# Nanobody replacements against a RelE/StbE family toxin

A helical histidine stands out on the face of this bacterial RelE/StbE family addiction module toxin, at a site that also includes a second helix and a short strand.

Target sequence: MKYRVDMNKEVRKFLHTHPEVSAKFISALEQIAQNPFDNALDIKKLQGQSHKYRLRIGKYRLLYEIIDEQILIYAYKAQSRGDVYK

Starting nanobody: QVQLVESGGGLVQAGGSLRLSCTASGYISSSSIMAWYRQAPGKERELVAAIYLSRYTYYADSVKGRFTISRDNTKNTVSLQMDSLKPEDTAVYYCNARQVSRRSLEVLEFWGQGTQVTVSS

Residues are numbered sequentially along each chain, without antibody numbering. All structures and effects come from computation, and none is experimentally confirmed. Each round edits the nanobody's parent sequence, the best design up to that point.

## Round 1: Y56L/V100P

Binder Y56 in CDR2 hydrogen-bonds to the target's V5 backbone and rests against V5 and D6. V100 in CDR3 covers target A23, K24 and S27. Under Y56L/V100P, predicted binding is essentially unaffected, so the parent stays. L56 keeps only V5, and P100 drops S27. New hydrogen bonds from binder S31 to target E30 and from the binder's T57 backbone to target R12 may compensate.

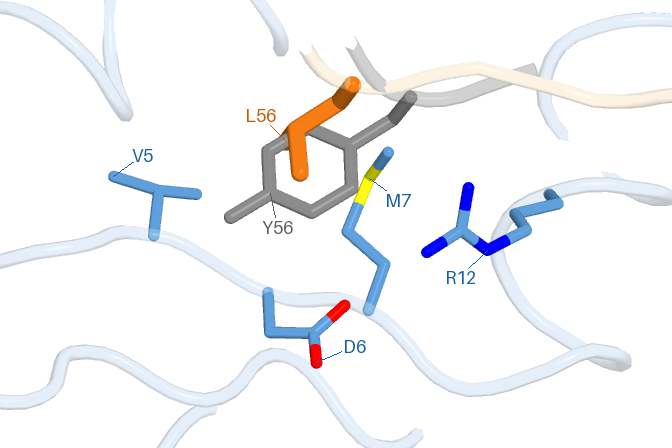
Y56L near target V5, D6, M7 and R12, with the old side chain gray, the new orange and the target blue. The close-ups each come from a single predicted structure, whose polar contacts are dashed; the text counts only contacts that most of the models share.

## Round 2: R98Q

Binder R98 in CDR3 lies against target P19. In silico, R98Q's affinity declines, and the parent is kept. The shorter glutamine only grazes P19, S22 and A23, a loss of contact that may matter in this background.

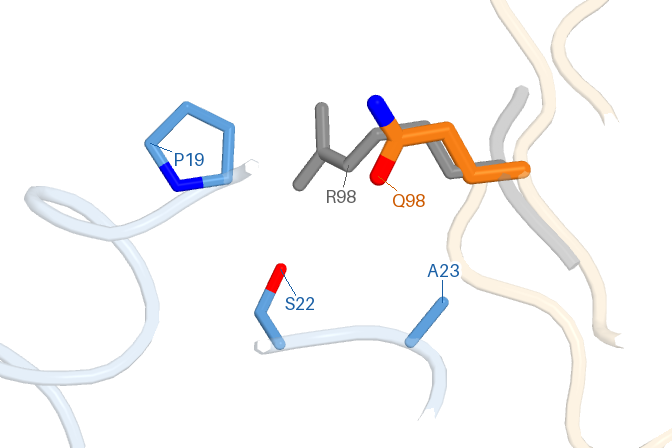
R98Q near target P19, S22 and A23.

## Round 3: I33Q/L53Y/R98H/V100I

Binder I33 in CDR1 meets target S22, A23 and I26, and L53 in CDR2 meets V5, I26 and E30. R98 and V100 sit as before. Relative to the parent sequence, this variant is predicted to bind far worse and is dropped. No reliable pose emerges. Polarity or bulk beside I26 could be responsible, but no replacement is isolated.

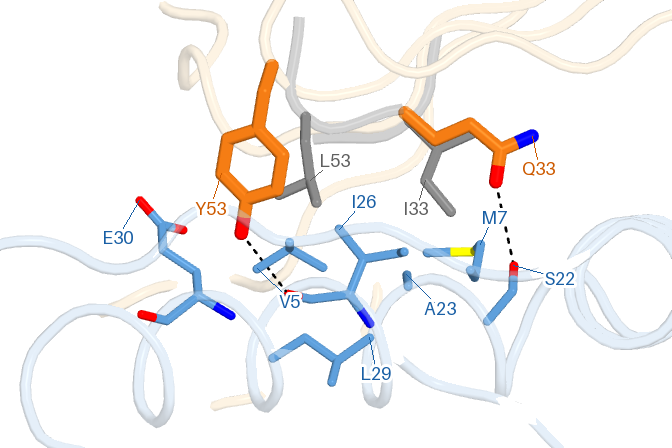
L53Y and I33Q near target V5, A23, I26 and E30.

## Round 4: Y52Q

Binder Y52 in CDR2 lies across target L15 and I26. Computationally, Y52Q binds much less favorably than the parent and is discarded. The model finds no dependable placement, suggesting that these greasy residues need a broad ring that glutamine cannot supply.

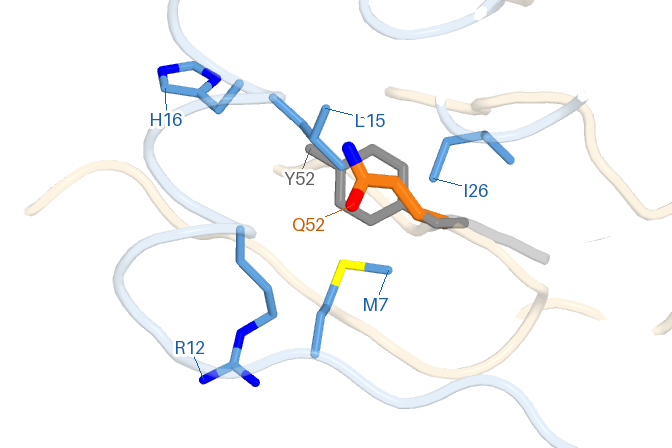
Y52Q near target L15, H16 and I26.

## Round 5: Y52R/Y56R

Binder Y52 covers target L15 and I26, while Y56 engages V5 and D6. With both arginines included, the binder is expected to underperform the parent badly, and neither is kept. The pose is uncertain. Added positive charge near target R12 may compound the loss of both rings.

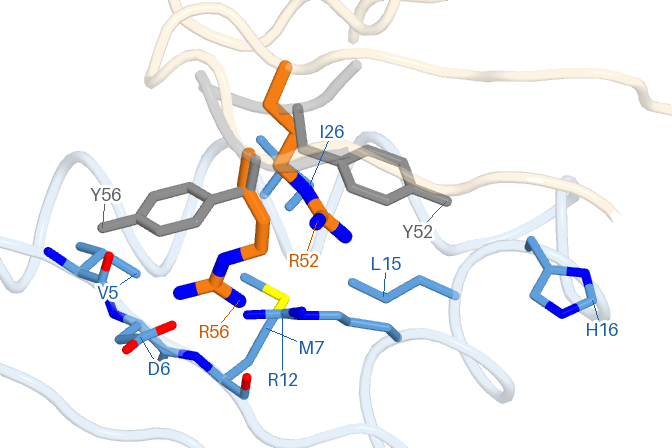
Y52R/Y56R overlaid on the parent's pose, near target V5, R12, L15 and I26.

## Round 6: Y58S

Binder Y58 in CDR2 leans on the target histidine, H16. Under Y58S, the modelled interaction is favored, making this the new parent sequence. Serine keeps that contact and adds a hydrogen bond to H16. Binder Y52 and R98 gain bonds to the target backbone at H16 and P19, respectively. A small hydroxyl side chain probably allows a closer approach.

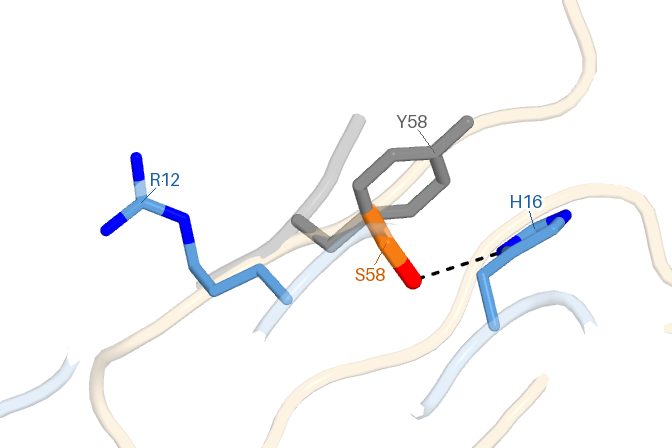
Y58S near target R12 and H16.

## Round 7: I33V/Y56D/S58R/V107R

Binder I33 touches target S22, A23 and I26, S58 bonds to H16, and V107 in CDR3 touches A23 and K24. Y56 now bonds to the V5 backbone and D6, lying along D6, M7 and R12. In silico, affinity falls steeply, so the parent stands. No credible pose results. Like charges might repel, with binder D56 near target D6 and R107 near K24.

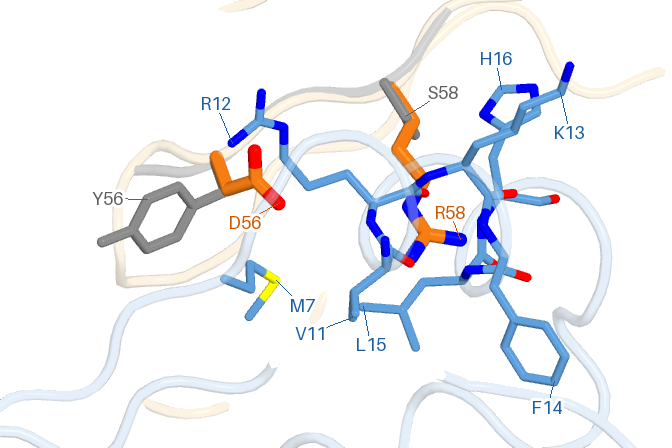
Y56D and S58R overlaid on the parent's pose, near target M7, R12 and H16.

## Round 8: R98Q

Binder R98 now both touches target P19 and bonds to its backbone. Relative to the parent, R98Q is predicted to bind better and is carried forward. Q98 merely brushes P19 and A23, and binder V100 loses target K24, but the framework L47 backbone gains a bond to H16. Only Y58S distinguishes this from round 2, so the effect appears to depend on context.

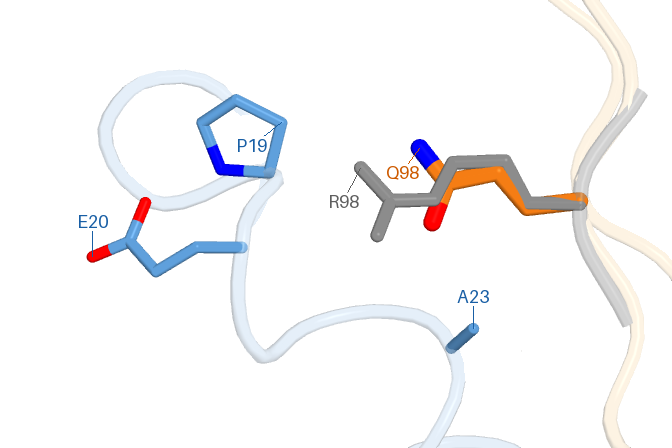
R98Q near target P19, E20 and A23.

## Round 9: V100D

Binder V100 rests on target A23 and S27. Computationally, V100D binds far less favorably and is rejected. Aspartate forms a salt bridge with K24 and a hydrogen bond with S27, but leaves A23. Stripping water from a charge may cost more than those bonds return.

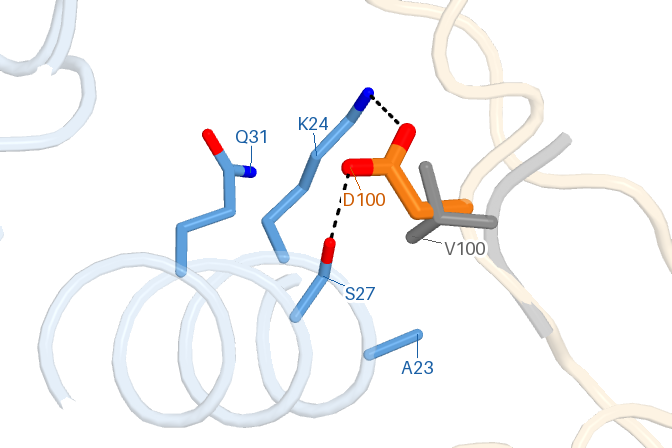
V100D near target A23, K24, S27 and Q31.

## Round 10: T57W/S58L

In CDR2, binder T57 skims target R12, and S58 bonds to H16. With T57W/S58L, the binder is expected to trail far behind the parent, which remains. No trustworthy pose is found. Leucine cannot make serine's side-chain bond, though tryptophan's bulk could also be responsible.

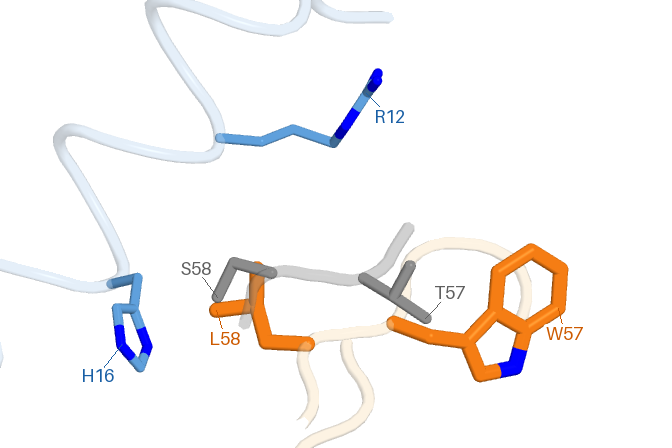
T57W/S58L near target R12 and H16.

## Round 11: L53F/Y56D/Y59L/V100I

Binder L53 touches target V5, I26 and E30, Y56 spans V5 to M7 and R12, Y59 in CDR2 grazes H16, and V100 meets A23 and S27. Under this variant, predicted binding is strongly disfavored, and the parent holds. The placement is unresolved. Y56D is shared with round 7, making it a suspect, although it never appears alone.

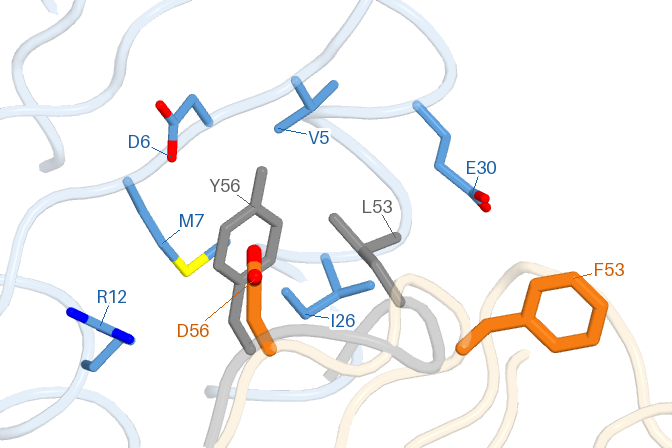
Y56D and L53F overlaid on the parent's pose, near target V5, D6, I26 and E30.

## Round 12: S54G/Y56F

Binder S54 in CDR2 has no stable target contact, while Y56 bonds to the target's V5 backbone and D6. In silico, affinity improves, and both replacements enter the parent. F56 gives up those bonds but covers V5, D6, M7 and R12, and binder R55 now bonds to the V5 backbone. G54 makes no lasting contact but may ease the turn, so credit cannot be divided.

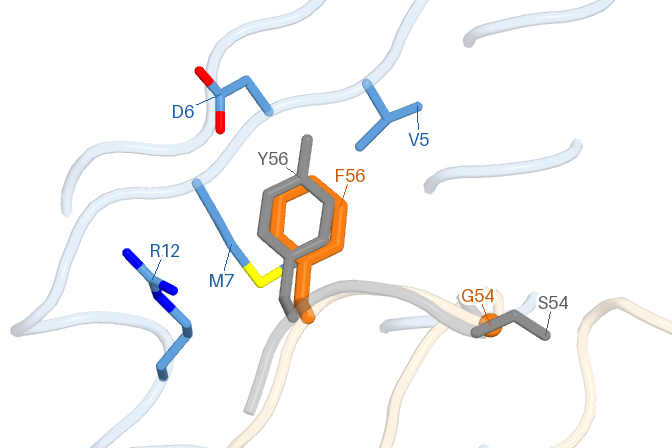
S54G/Y56F near target V5, D6, M7 and R12.

## Round 13: S31I/S32N/V100T/E106D

Binder S31 in CDR1 touches target E30, and V100 touches A23, K24 and S27. S32 in CDR1 and E106 in CDR3 have no regular partners. Relative to the parent, this set is predicted to bind better and replaces it.

I31 and D106 make no persistent contact, N32 grazes I26 and E30, and T100 keeps only S27. Binder I33 loses target S22, and Y52 loses its H16 bond. However, the binder backbone gains bonds from S101 to target S27 and Q31, and from S104 to S27. A reseated CDR3 plausibly explains the gain, though no single replacement can claim it.

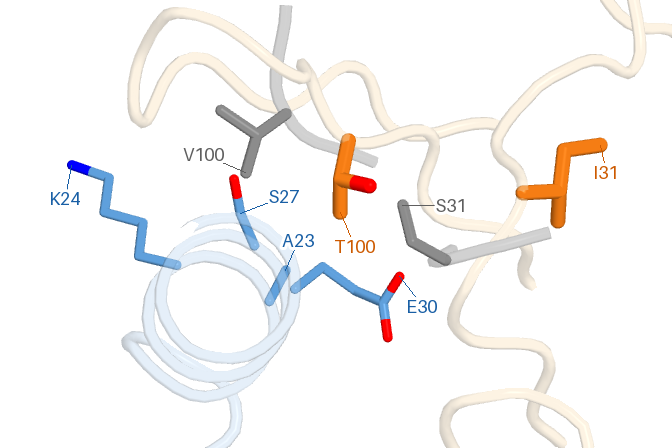
V100T and S31I near target A23, K24, S27 and E30.

## Round 14: T100K

Binder T100 sits against target S27. Computationally, T100K binds less favorably and is left out. Lysine keeps S27 and forms a salt bridge with E30, but the backbone bonds gained in round 13 vanish. The long side chain probably shifts the loop.

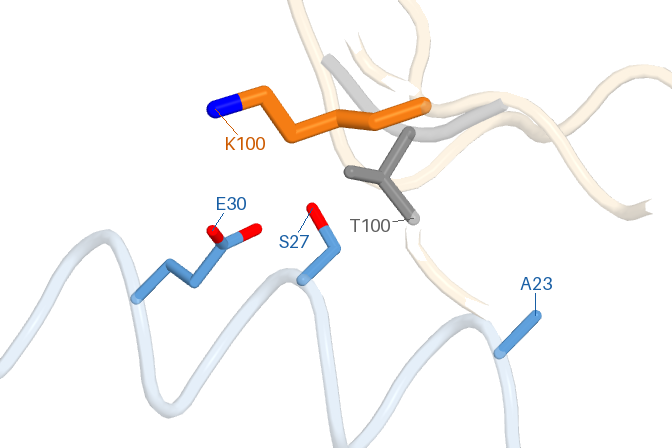
T100K near target A23, S27 and E30.

## Round 15: R55V

Binder R55 in CDR2 bonds to the target's V5 backbone. With R55V, the binder is expected to track the parent closely, so arginine stays. Valine has no consistent contact, suggesting that this bond contributes little.

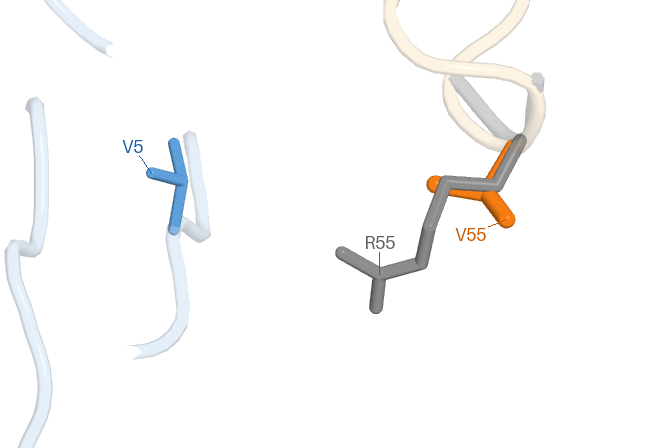
R55V near target V5.

## Round 16: I33T/F56W/L105V/V107L

Binder I33 touches target A23 and I26, F56 covers V5 to M7 and R12, and V107 meets A23 and K24. L105 in CDR3 nestles among K24, A28, L41 and I57. Under these replacements, modelled binding is heavily disfavored, and the parent is retained.

W56 bonds to the V5 backbone, but T33 and V105 scarcely reach the target, L107 loses K24, and S101's backbone bonds disappear. Lost nonpolar packing is a likely cause, shared among the edits.

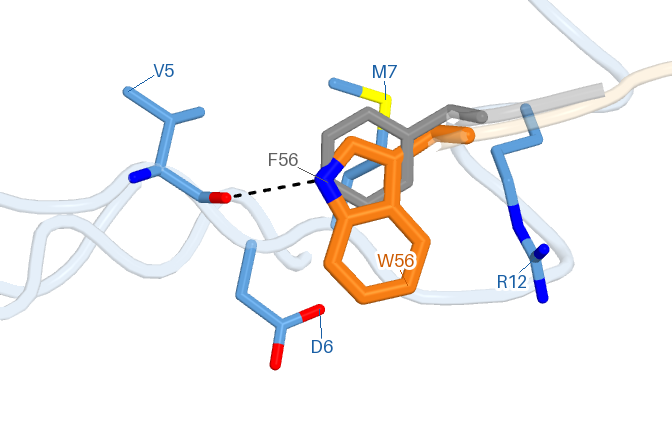
F56W near target V5, D6, M7 and R12.

## The resulting design

The best design comes from round 13 and carries S31I/S32N/S54G/Y56F/Y58S/R98Q/V100T/E106D. It is predicted to bind far better than the start, with a confidently modelled interface.

Final sequence: QVQLVESGGGLVQAGGSLRLSCTASGYISSINIMAWYRQAPGKERELVAAIYLGRFTSYADSVKGRFTISRDNTKNTVSLQMDSLKPEDTAVYYCNAQQTSRRSLDVLEFWGQGTQVTVSS

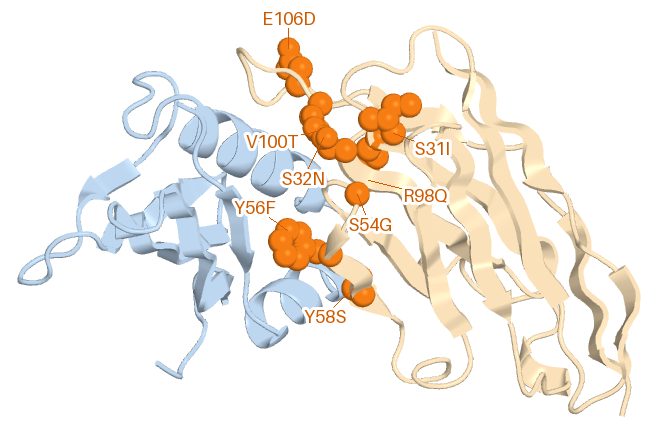
The final complex, with the target pale blue, the binder pale orange and side chains that differ from the start as orange spheres.

## What this target wants

The predictions favor nonpolar cover around target L15 and I26, supplied by binder Y52, I33 and L53, with Y52 the best supported. They also favor an aromatic at binder 56 along target V5 to M7 and R12, although leucine is tolerated in one early pairing. Target H16 suits a small hydroxyl side chain at binder 58, with backbone bonds from L47 and A60. Once that serine is present, glutamine is preferred at 98.

In CDR3, the models favor a compact, uncharged residue at 100, leaving the S101 and S104 backbones to bond with target S27 and Q31. L105 and V107 add nonpolar packing around target K24, though neither is tested alone.

Avoid losing the ring at 52 or placing charge at 100, even where a salt bridge forms. Treat charge at 56 and bulk at 58 with caution.